# Mutating a helical minibinder against a DUF493 protein

A tyrosine sat at the start of a strand, just past a loop of serine, lysine and glycine. That ring was the landmark of the site on the target, a DUF493 domain-containing protein from Cytophagales.

Target sequence: MQKFTSENFKEKLENTLNFPALYMFKFIVEDEKQDEVKKLFPGHDVKTKASSKGKYVSITAQVMMPSSDAIINTYLEAAKIEGIIAL

Starting binder, 90 residues: SEEEEAIEEIKDLMEDIEEEAKDELRESTDKEDIFNKFQSYMESLQEAFEYMAEKFKGEISPPKFKKVYNEKIGELSAIGIEILAERESQ

Backbone model:
């Protein structure tokens, strides 16, 4: 997760996006933790795809984000979920 | 067995990461973007293995764990190399 919460990543966001910007979040979690991830995006439909054995789920959320700080804060909140992997 | 089930779960997670990488890397047409995303997926794969190492601590022999890790690193590397080679021929 650290690669998505660094100052270097924030600078990259600010250099490549004009806010408000549509941003795509992708996470993988254990199946039983998918609701914790969905709570990060209230009111948004997220795309989910179960792994072949169903133990893991990939979650994709496409969200209009107001700023680079908002994107970083979403990753910081996501990092509280045990075993989350950001892609 | 307990070890076999753990190995299957590790592979399930790693294959999910590989599928996401394959899909995203194939959508990019810029070689620098492909390289940067490939490196990011390699880091995510590393993080996943570190999580699995802790989750299954004591349940998988270290040589078998390392073998699965090296196999999945090699698979993701081959995907990245193949996609970058396709872009050079275009």
């Amino acid at each position: 997760m650290q690669k998505f919460t660094s100052e270097n990543f924030k600078e990259k966001l600010e250099n490549t996006l004009n806010f408000p910007a549509l941003y795509m979040f992708k996470f993988i979690v254990e199946d039983e933790k998918q609701d914790e991830v969905k709570k990060l995006f209230p009111g948004h439909d997220v795309k989910t795809k179960a792994s072949s054995k169903g133990k893991y789920v990939s979650i994709t959320a496409q969200v209009m984000m107001p700023s680079s700080d908002a994107i970083i804060n979403t990753y910081l909140e996501a990092a509280k979920i045990e075993g989350i992997i950001a892609l | 067995s307990e070890e076999e089930e753990a190995i299957e779960e590790i592979k399930d997670l790693m294959e999910d990461i590989e599928e996401e990488a394959k899909d995203e890397l194939r959508e990019s047409t810029d070689k620098e973007d492909i390289f940067n995303k490939f490196q990011s997926y390699m880091e995510s794969l590393q993080e996943a293995f570190e999580y699995m190492a802790e989750k299954f601590k004591g349940e998988i022999s270290p040589p078998k764990f390392k073998k699965v890790y090296n196999e999945k690193i090699g698979e993701l590397s081959a995907i990245g190399i193949e996609i970058l080679a396709e872009r050079e021929s275009q």

All structures and changes in binding described here were computed, not measured. Each trial mutated the template, meaning the best design so far.

## Trial 1: Glu9Pro + Glu15Tyr

In binder helix 1, Glu9 lay against target Lys55 and hydrogen-bonded to Tyr56, while Glu15 grazed target Ser52. The pair made a much poorer predicted binder. Pro9 only brushed Tyr56, Tyr15 found no steady partner, and binder Asp12 lost hydrogen bonds to the loop. Proline may have distorted the helix, though it was not tested separately.

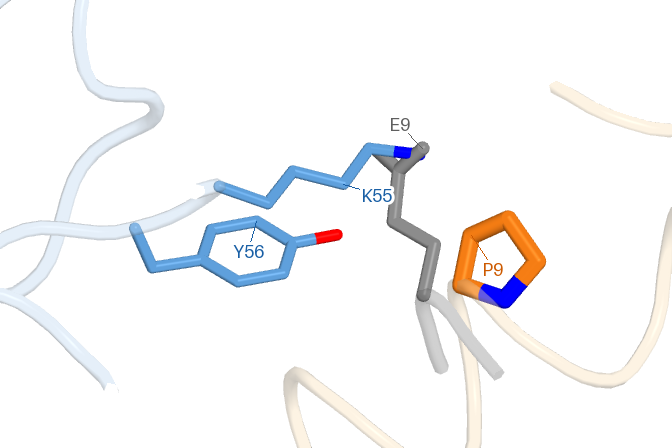
Glu9Pro, with the old side chain gray, the new one orange, and target Lys55 and Tyr56 blue. In every panel, a dashed line is a polar contact in that particular model; only those that persist from model to model count as bonds in the text.

## Trial 2: Ala85Lys

Binder Ala85, in helix 3, had no lasting contact with the target. With lysine there, the design was a far poorer predicted binder and could not be placed reliably. Interface contacts did not explain this; perhaps the binder's own packing suffered.

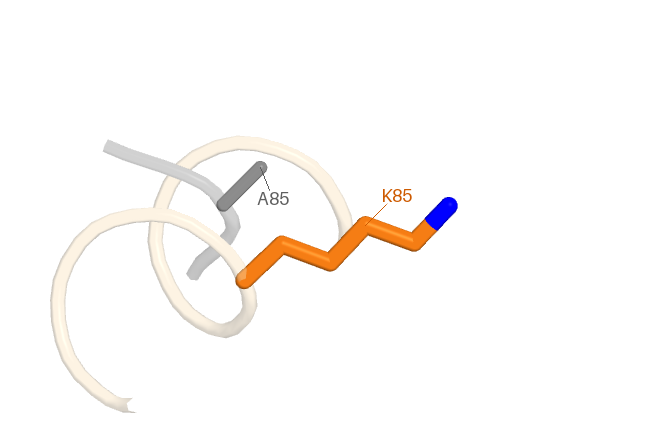
Ala85Lys overlaid on the template's pose, with no target residue near enough to draw.

## Trial 3: Leu13Phe + Ala48Ile

Binder Leu13 rested on target Tyr56, and Ala48, in helix 2, on target Ile85. Enlarging both gave a much poorer predicted binder. The pose shifted: Phe13 met target Ile28, Ser51 and Tyr56 through Ser58, Ile48 met Ile28 and Leu87, and binder Glu8 lost its salt bridge to target Lys53. The combined bulk probably did not fit the original arrangement.

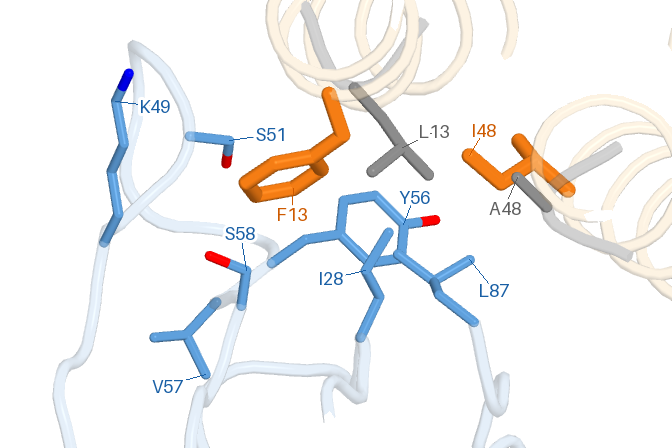
Leu13Phe + Ala48Ile near target Ile28, Tyr56 and Leu87, with the template overlaid on the new pose.

## Trial 4: Glu20Trp

From helix 1, Glu20 formed a salt bridge with target Lys26, hydrogen-bonded to Ser58 and touched Leu87. The tryptophan variant was a far poorer predicted binder. Its ring lay against Lys26 and Leu87, but that packing apparently could not replace the carboxylate's polar bonds.

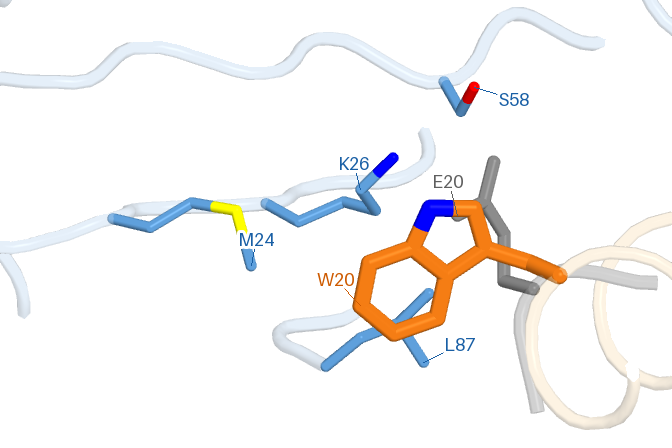
Glu20Trp with target Met24, Lys26, Ser58 and Leu87.

## Trial 5: Ile17Phe + Glu47Trp

Binder Ile17 touched target Ile28, and binder Glu47 hydrogen-bonded to the backbone of target Met1. A much poorer predicted binder resulted, with no dependable position on the target. Crowding or a lost hydrogen bond could have been responsible.

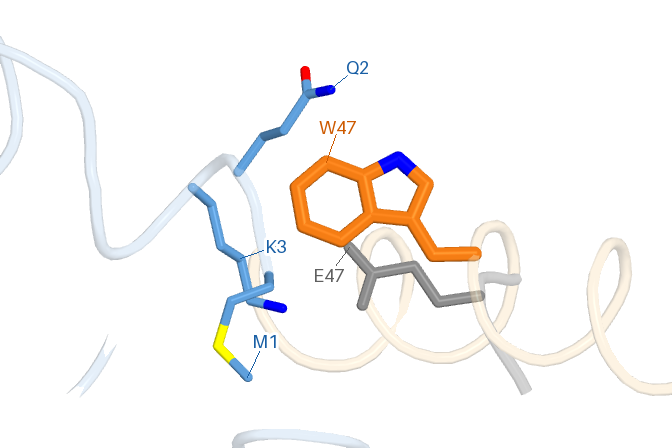
Glu47Trp overlaid on the template's pose, beside target Met1, Gln2 and Lys3.

## Trial 6: Asp12Glu + Glu24Asp

In helix 1, Asp12 hydrogen-bonded to target Ser51, Ser52 and the loop backbone, while Glu24 had no steady partner. This variant was a better predicted binder, and both mutations entered the template.

Glu12 kept the bond to Ser51, bonded to the backbone of target Lys53, Gly54 and Lys55, and leaned on Tyr56. Its extra methylene probably seated the carboxylate better among the loop's backbone NH groups. Asp24 remained out of contact, although its contribution was not isolated.

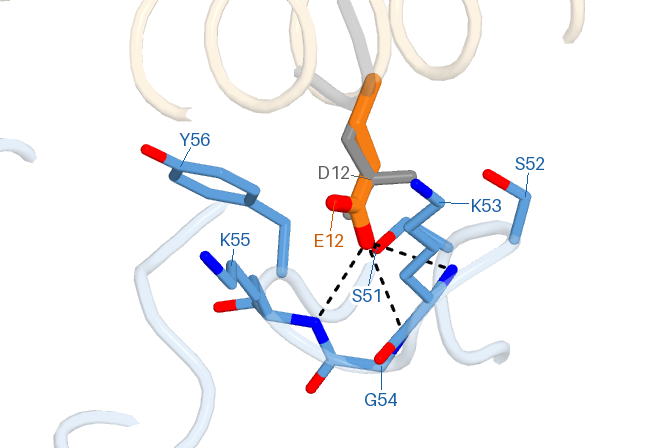
Asp12Glu with target Ser51 through Tyr56.

## Trial 7: Glu43Phe + Lys55Leu

On binder helix 2, Glu43 touched target Lys3, and the binder's Lys55 paired with target Glu30. Replacing both yielded a far poorer predicted binder whose placement was uncertain. Removing charges that complemented the target was a plausible cause.

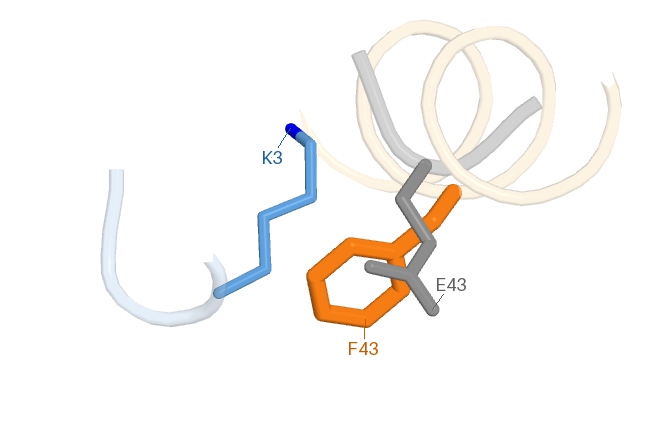
Glu43Phe overlaid on the template's pose, beside target Lys3.

## Trial 8: Tyr51Ile

Binder Tyr51, in helix 2, hydrogen-bonded to target Glu30 and rested on Gly83. Isoleucine made an about equally good predicted binder and was not carried forward. It touched target Gly83 and Ile85, so added nonpolar packing may have offset lost polar bonds.

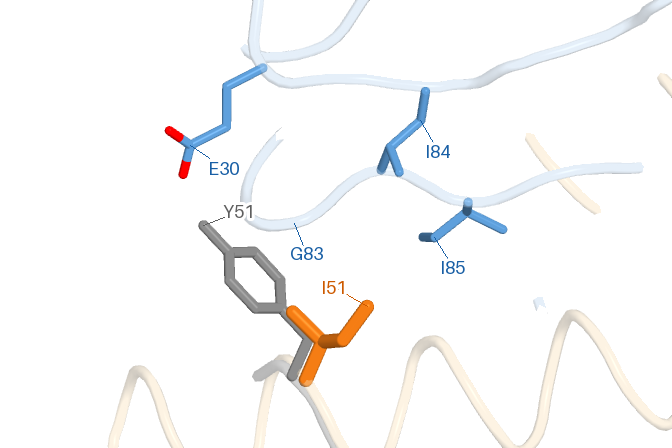
Tyr51Ile with target Glu30, Gly83, Ile84 and Ile85.

## Trial 9: Ser40Asn

Ser40, in binder helix 2, lay against target Lys3. The mutation produced a poorer predicted binder. Asn40 touched the same lysine, so the contacts left the decline unexplained.

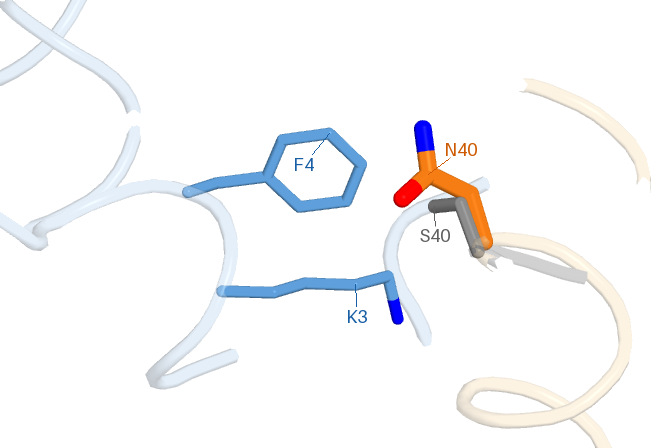
Ser40Asn with target Lys3 and Phe4.

## Trial 10: Ala53Ser

Binder Ala53 had no steady target contact. With serine, the design was a poorer predicted binder. Ser53 also stayed off the interface, but binder Ala48 lost touch with target Ile85. Serine favors helices less than alanine and may have unsettled helix 2.

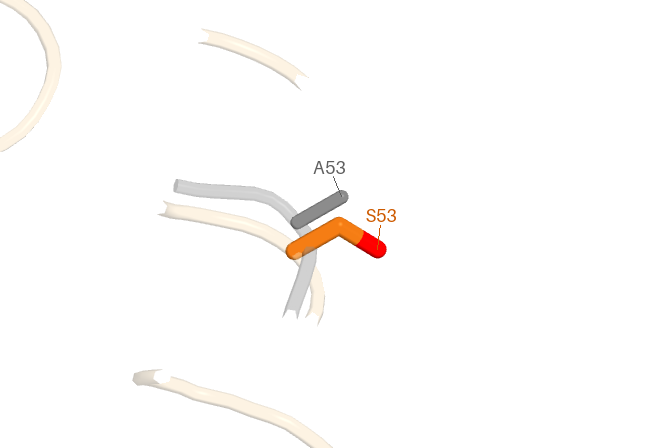
Ala53Ser, with no target residue near enough to draw.

## Trial 11: Glu12Phe

The template's Glu12 held target Ser51 and the loop backbone through hydrogen bonds. Phenylalanine gave a much poorer predicted binder, without a reliable pose. A bulky ring with no oxygen acceptors presumably could not satisfy the loop.

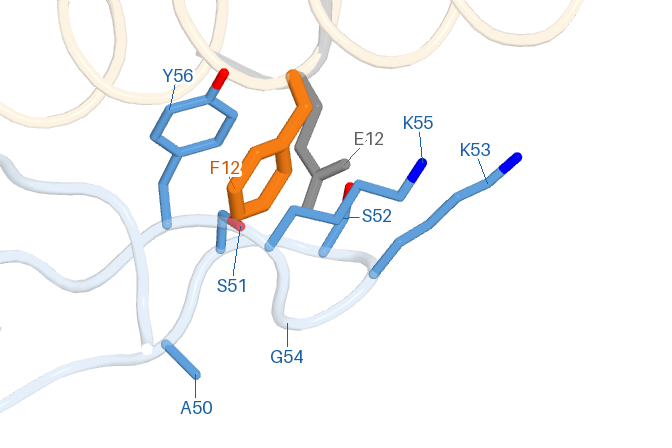
Glu12Phe overlaid on the template's pose, with target Ala50 through Tyr56.

## Trial 12: Ser40Asn + Ile81Lys

Binder Ser40 touched target Lys3, whereas Ile81, in helix 3, lacked a lasting target contact. Together the mutations made a poorer predicted binder. Asn40 still met Lys3, Lys81 gained no partner, and binder Ile17 lost contact with target Leu87. Ser40Asn had done similar harm alone and may have sufficed here.

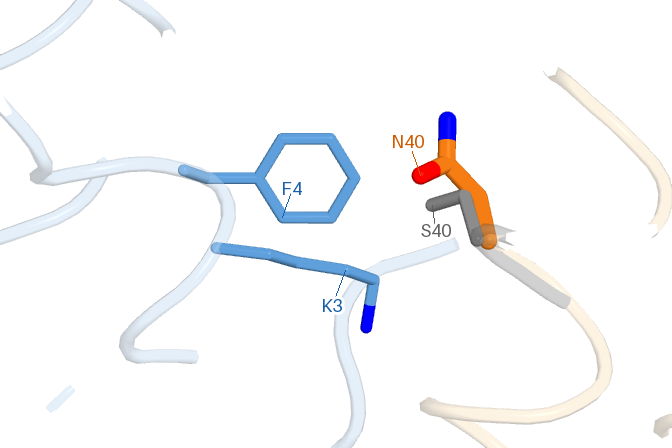
Ser40Asn beside target Lys3 and Phe4.

## Trial 13: Glu8Trp + Ser44Trp

Binder Glu8 formed a salt bridge with target Lys53, and binder Ser44 hydrogen-bonded to target Lys3 and the Ala86 backbone. The double tryptophan was a far poorer predicted binder, and no trustworthy arrangement emerged. Lost polar bonds, added bulk or both may have been to blame.

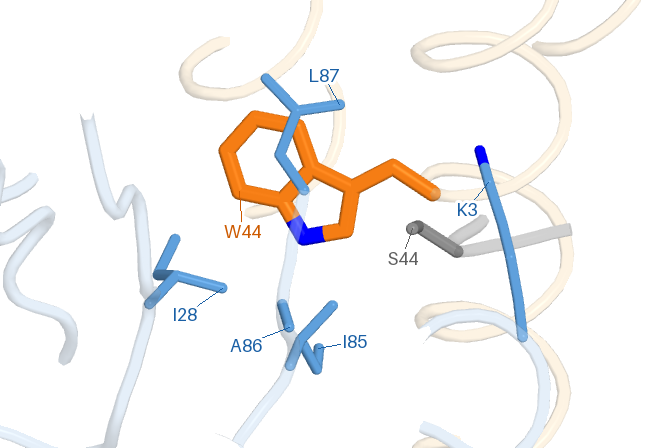
Ser44Trp with target Lys3, Ile28 and Ile85 through Leu87.

## Trial 14: Glu12Pro

Proline replaced binder Glu12, the hydrogen-bonding partner of the target loop. The result was a much poorer predicted binder that could not be positioned with confidence. Proline removed the carboxylate and probably strained helix 1 too.

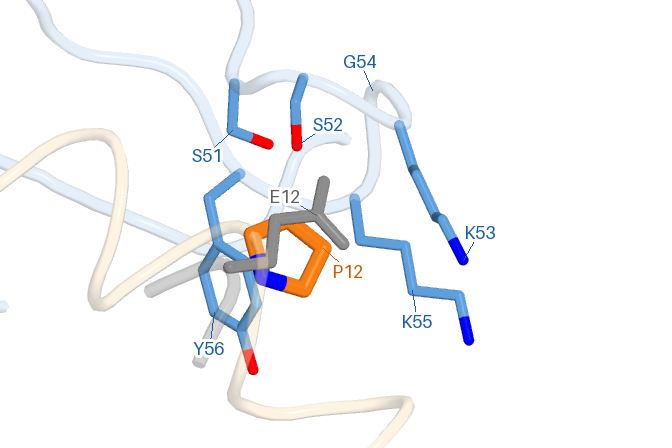
Glu12Pro overlaid on the template's pose, with target Ser51 through Tyr56.

## Trial 15: Tyr41Phe + Met52Tyr

In binder helix 2, Tyr41 rested on target Leu87 and Met52 grazed target Tyr56. This pair was a far poorer predicted binder. Phe41 retained Leu87, Tyr52 only brushed target Glu30, Tyr56, Gly83 and Ile85, and binder Glu9 lost its salt bridge to target Lys55. A rigid ring at 52 may have displaced its neighbors, though the missing hydroxyl at 41 could also have mattered.

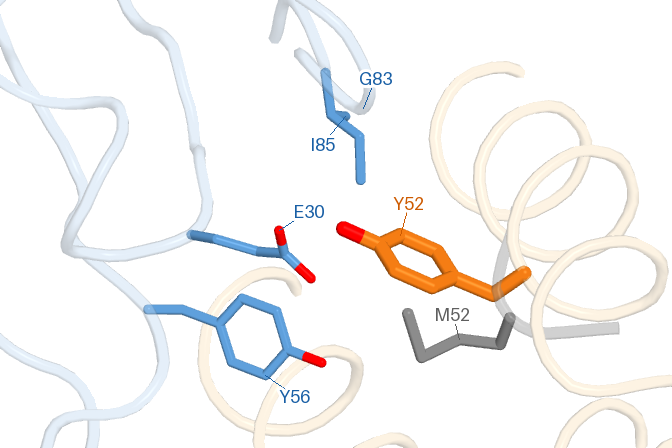
Met52Tyr with target Glu30, Tyr56, Gly83 and Ile85.

## Trial 16: Asp16Leu

Asp16, in binder helix 1, touched target Ile28 and Ser51 without hydrogen-bonding to either. Leucine made a better predicted binder and joined the template.

Leu16 kept those contacts and added target Lys49, Tyr56, Val57 and Ser58. Nearby, binder Leu13 reached target Ile85 and binder Asp23 paired with Lys49, although binder Glu9 lost its salt bridge. Burying an unpaired charge is costly, so leucine likely suited this partly nonpolar strand surface better.

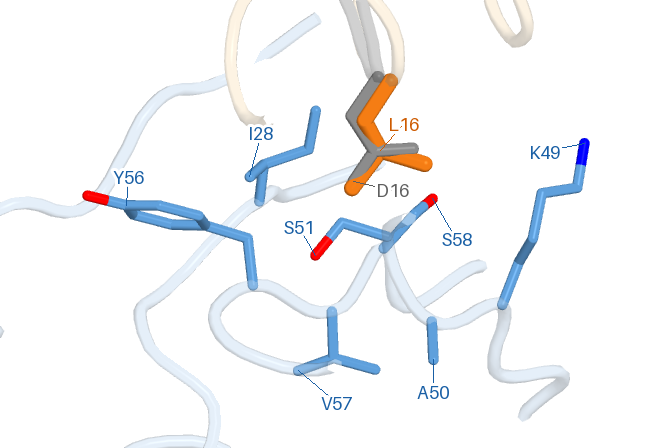
Asp16Leu with target Ile28, Lys49, Ser51 and Tyr56 through Ser58.

## Trial 17: Tyr51Ile + Met52Val

Binder Tyr51 bonded to target Glu30 and touched Gly83, while binder Met52 skimmed target Tyr56. Changing both gave a much poorer predicted binder. Ile51 met target Gly83 and Ile85, Val52 still only skimmed Tyr56, and binder Ala48 lost Ile85. Tyr51Ile had been neutral on an earlier template, which suggested trouble from Met52Val or from adjacent beta-branched residues in a helix.

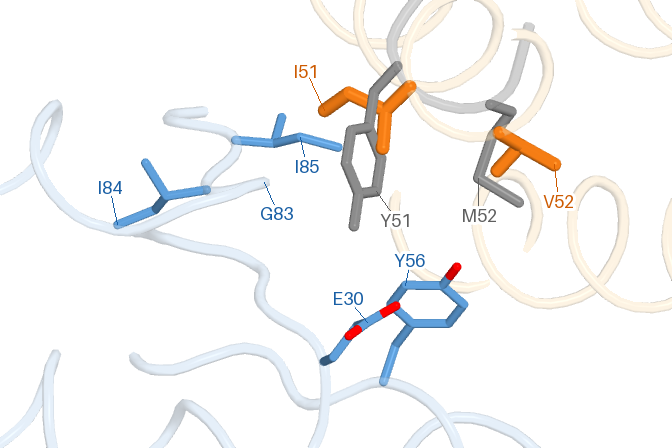
Tyr51Ile + Met52Val with target Glu30, Tyr56, Gly83 and Ile85.

## The final design: Asp12Glu + Asp16Leu + Glu24Asp

The best design came from trial 16 and was a far better predicted binder than the start.

Final sequence: SEEEEAIEEIKELMELIEEEAKDDLRESTDKEDIFNKFQSYMESLQEAFEYMAEKFKGEISPPKFKKVYNEKIGELSAIGIEILAERESQ

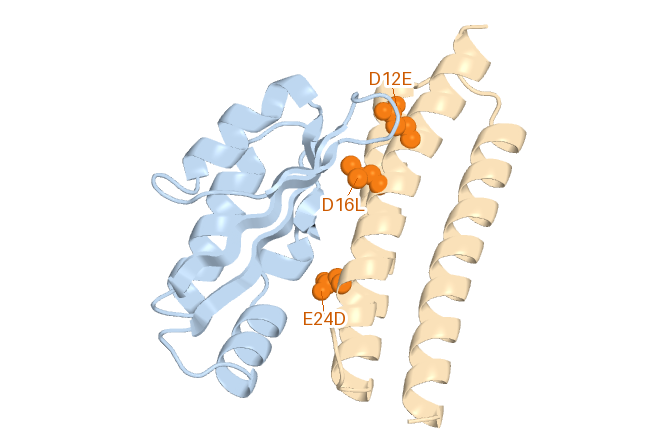
The final complex, with the target pale blue, the binder pale orange and the mutated side chains as orange spheres.

## What this target wanted

The predictions favored three features along binder helix 1: glutamate at 12 to hydrogen-bond with the target loop, leucine at 16 to cover target Ile28 and Tyr56, and glutamate at 20 to pair with target Lys26 and Lys49.

Around them, the favored design kept aliphatic side chains at binder positions 13 and 17 and small ones at 40, 44 and 48. Complementary charges lined the edge, with binder Glu8, Asp23 and Lys55 meeting target Lys53, Lys49 and Glu30, respectively. Binder position 51 accepted tyrosine or isoleucine with Met52 in place.

The predictions disfavored proline at 12, aromatic rings at 12 or 20, and replacing binder Ala53 with serine or Ala85 with lysine, even away from the interface. Every paired mutation that added an aromatic ring or replaced Met52 also fared badly, though no single residue could be blamed.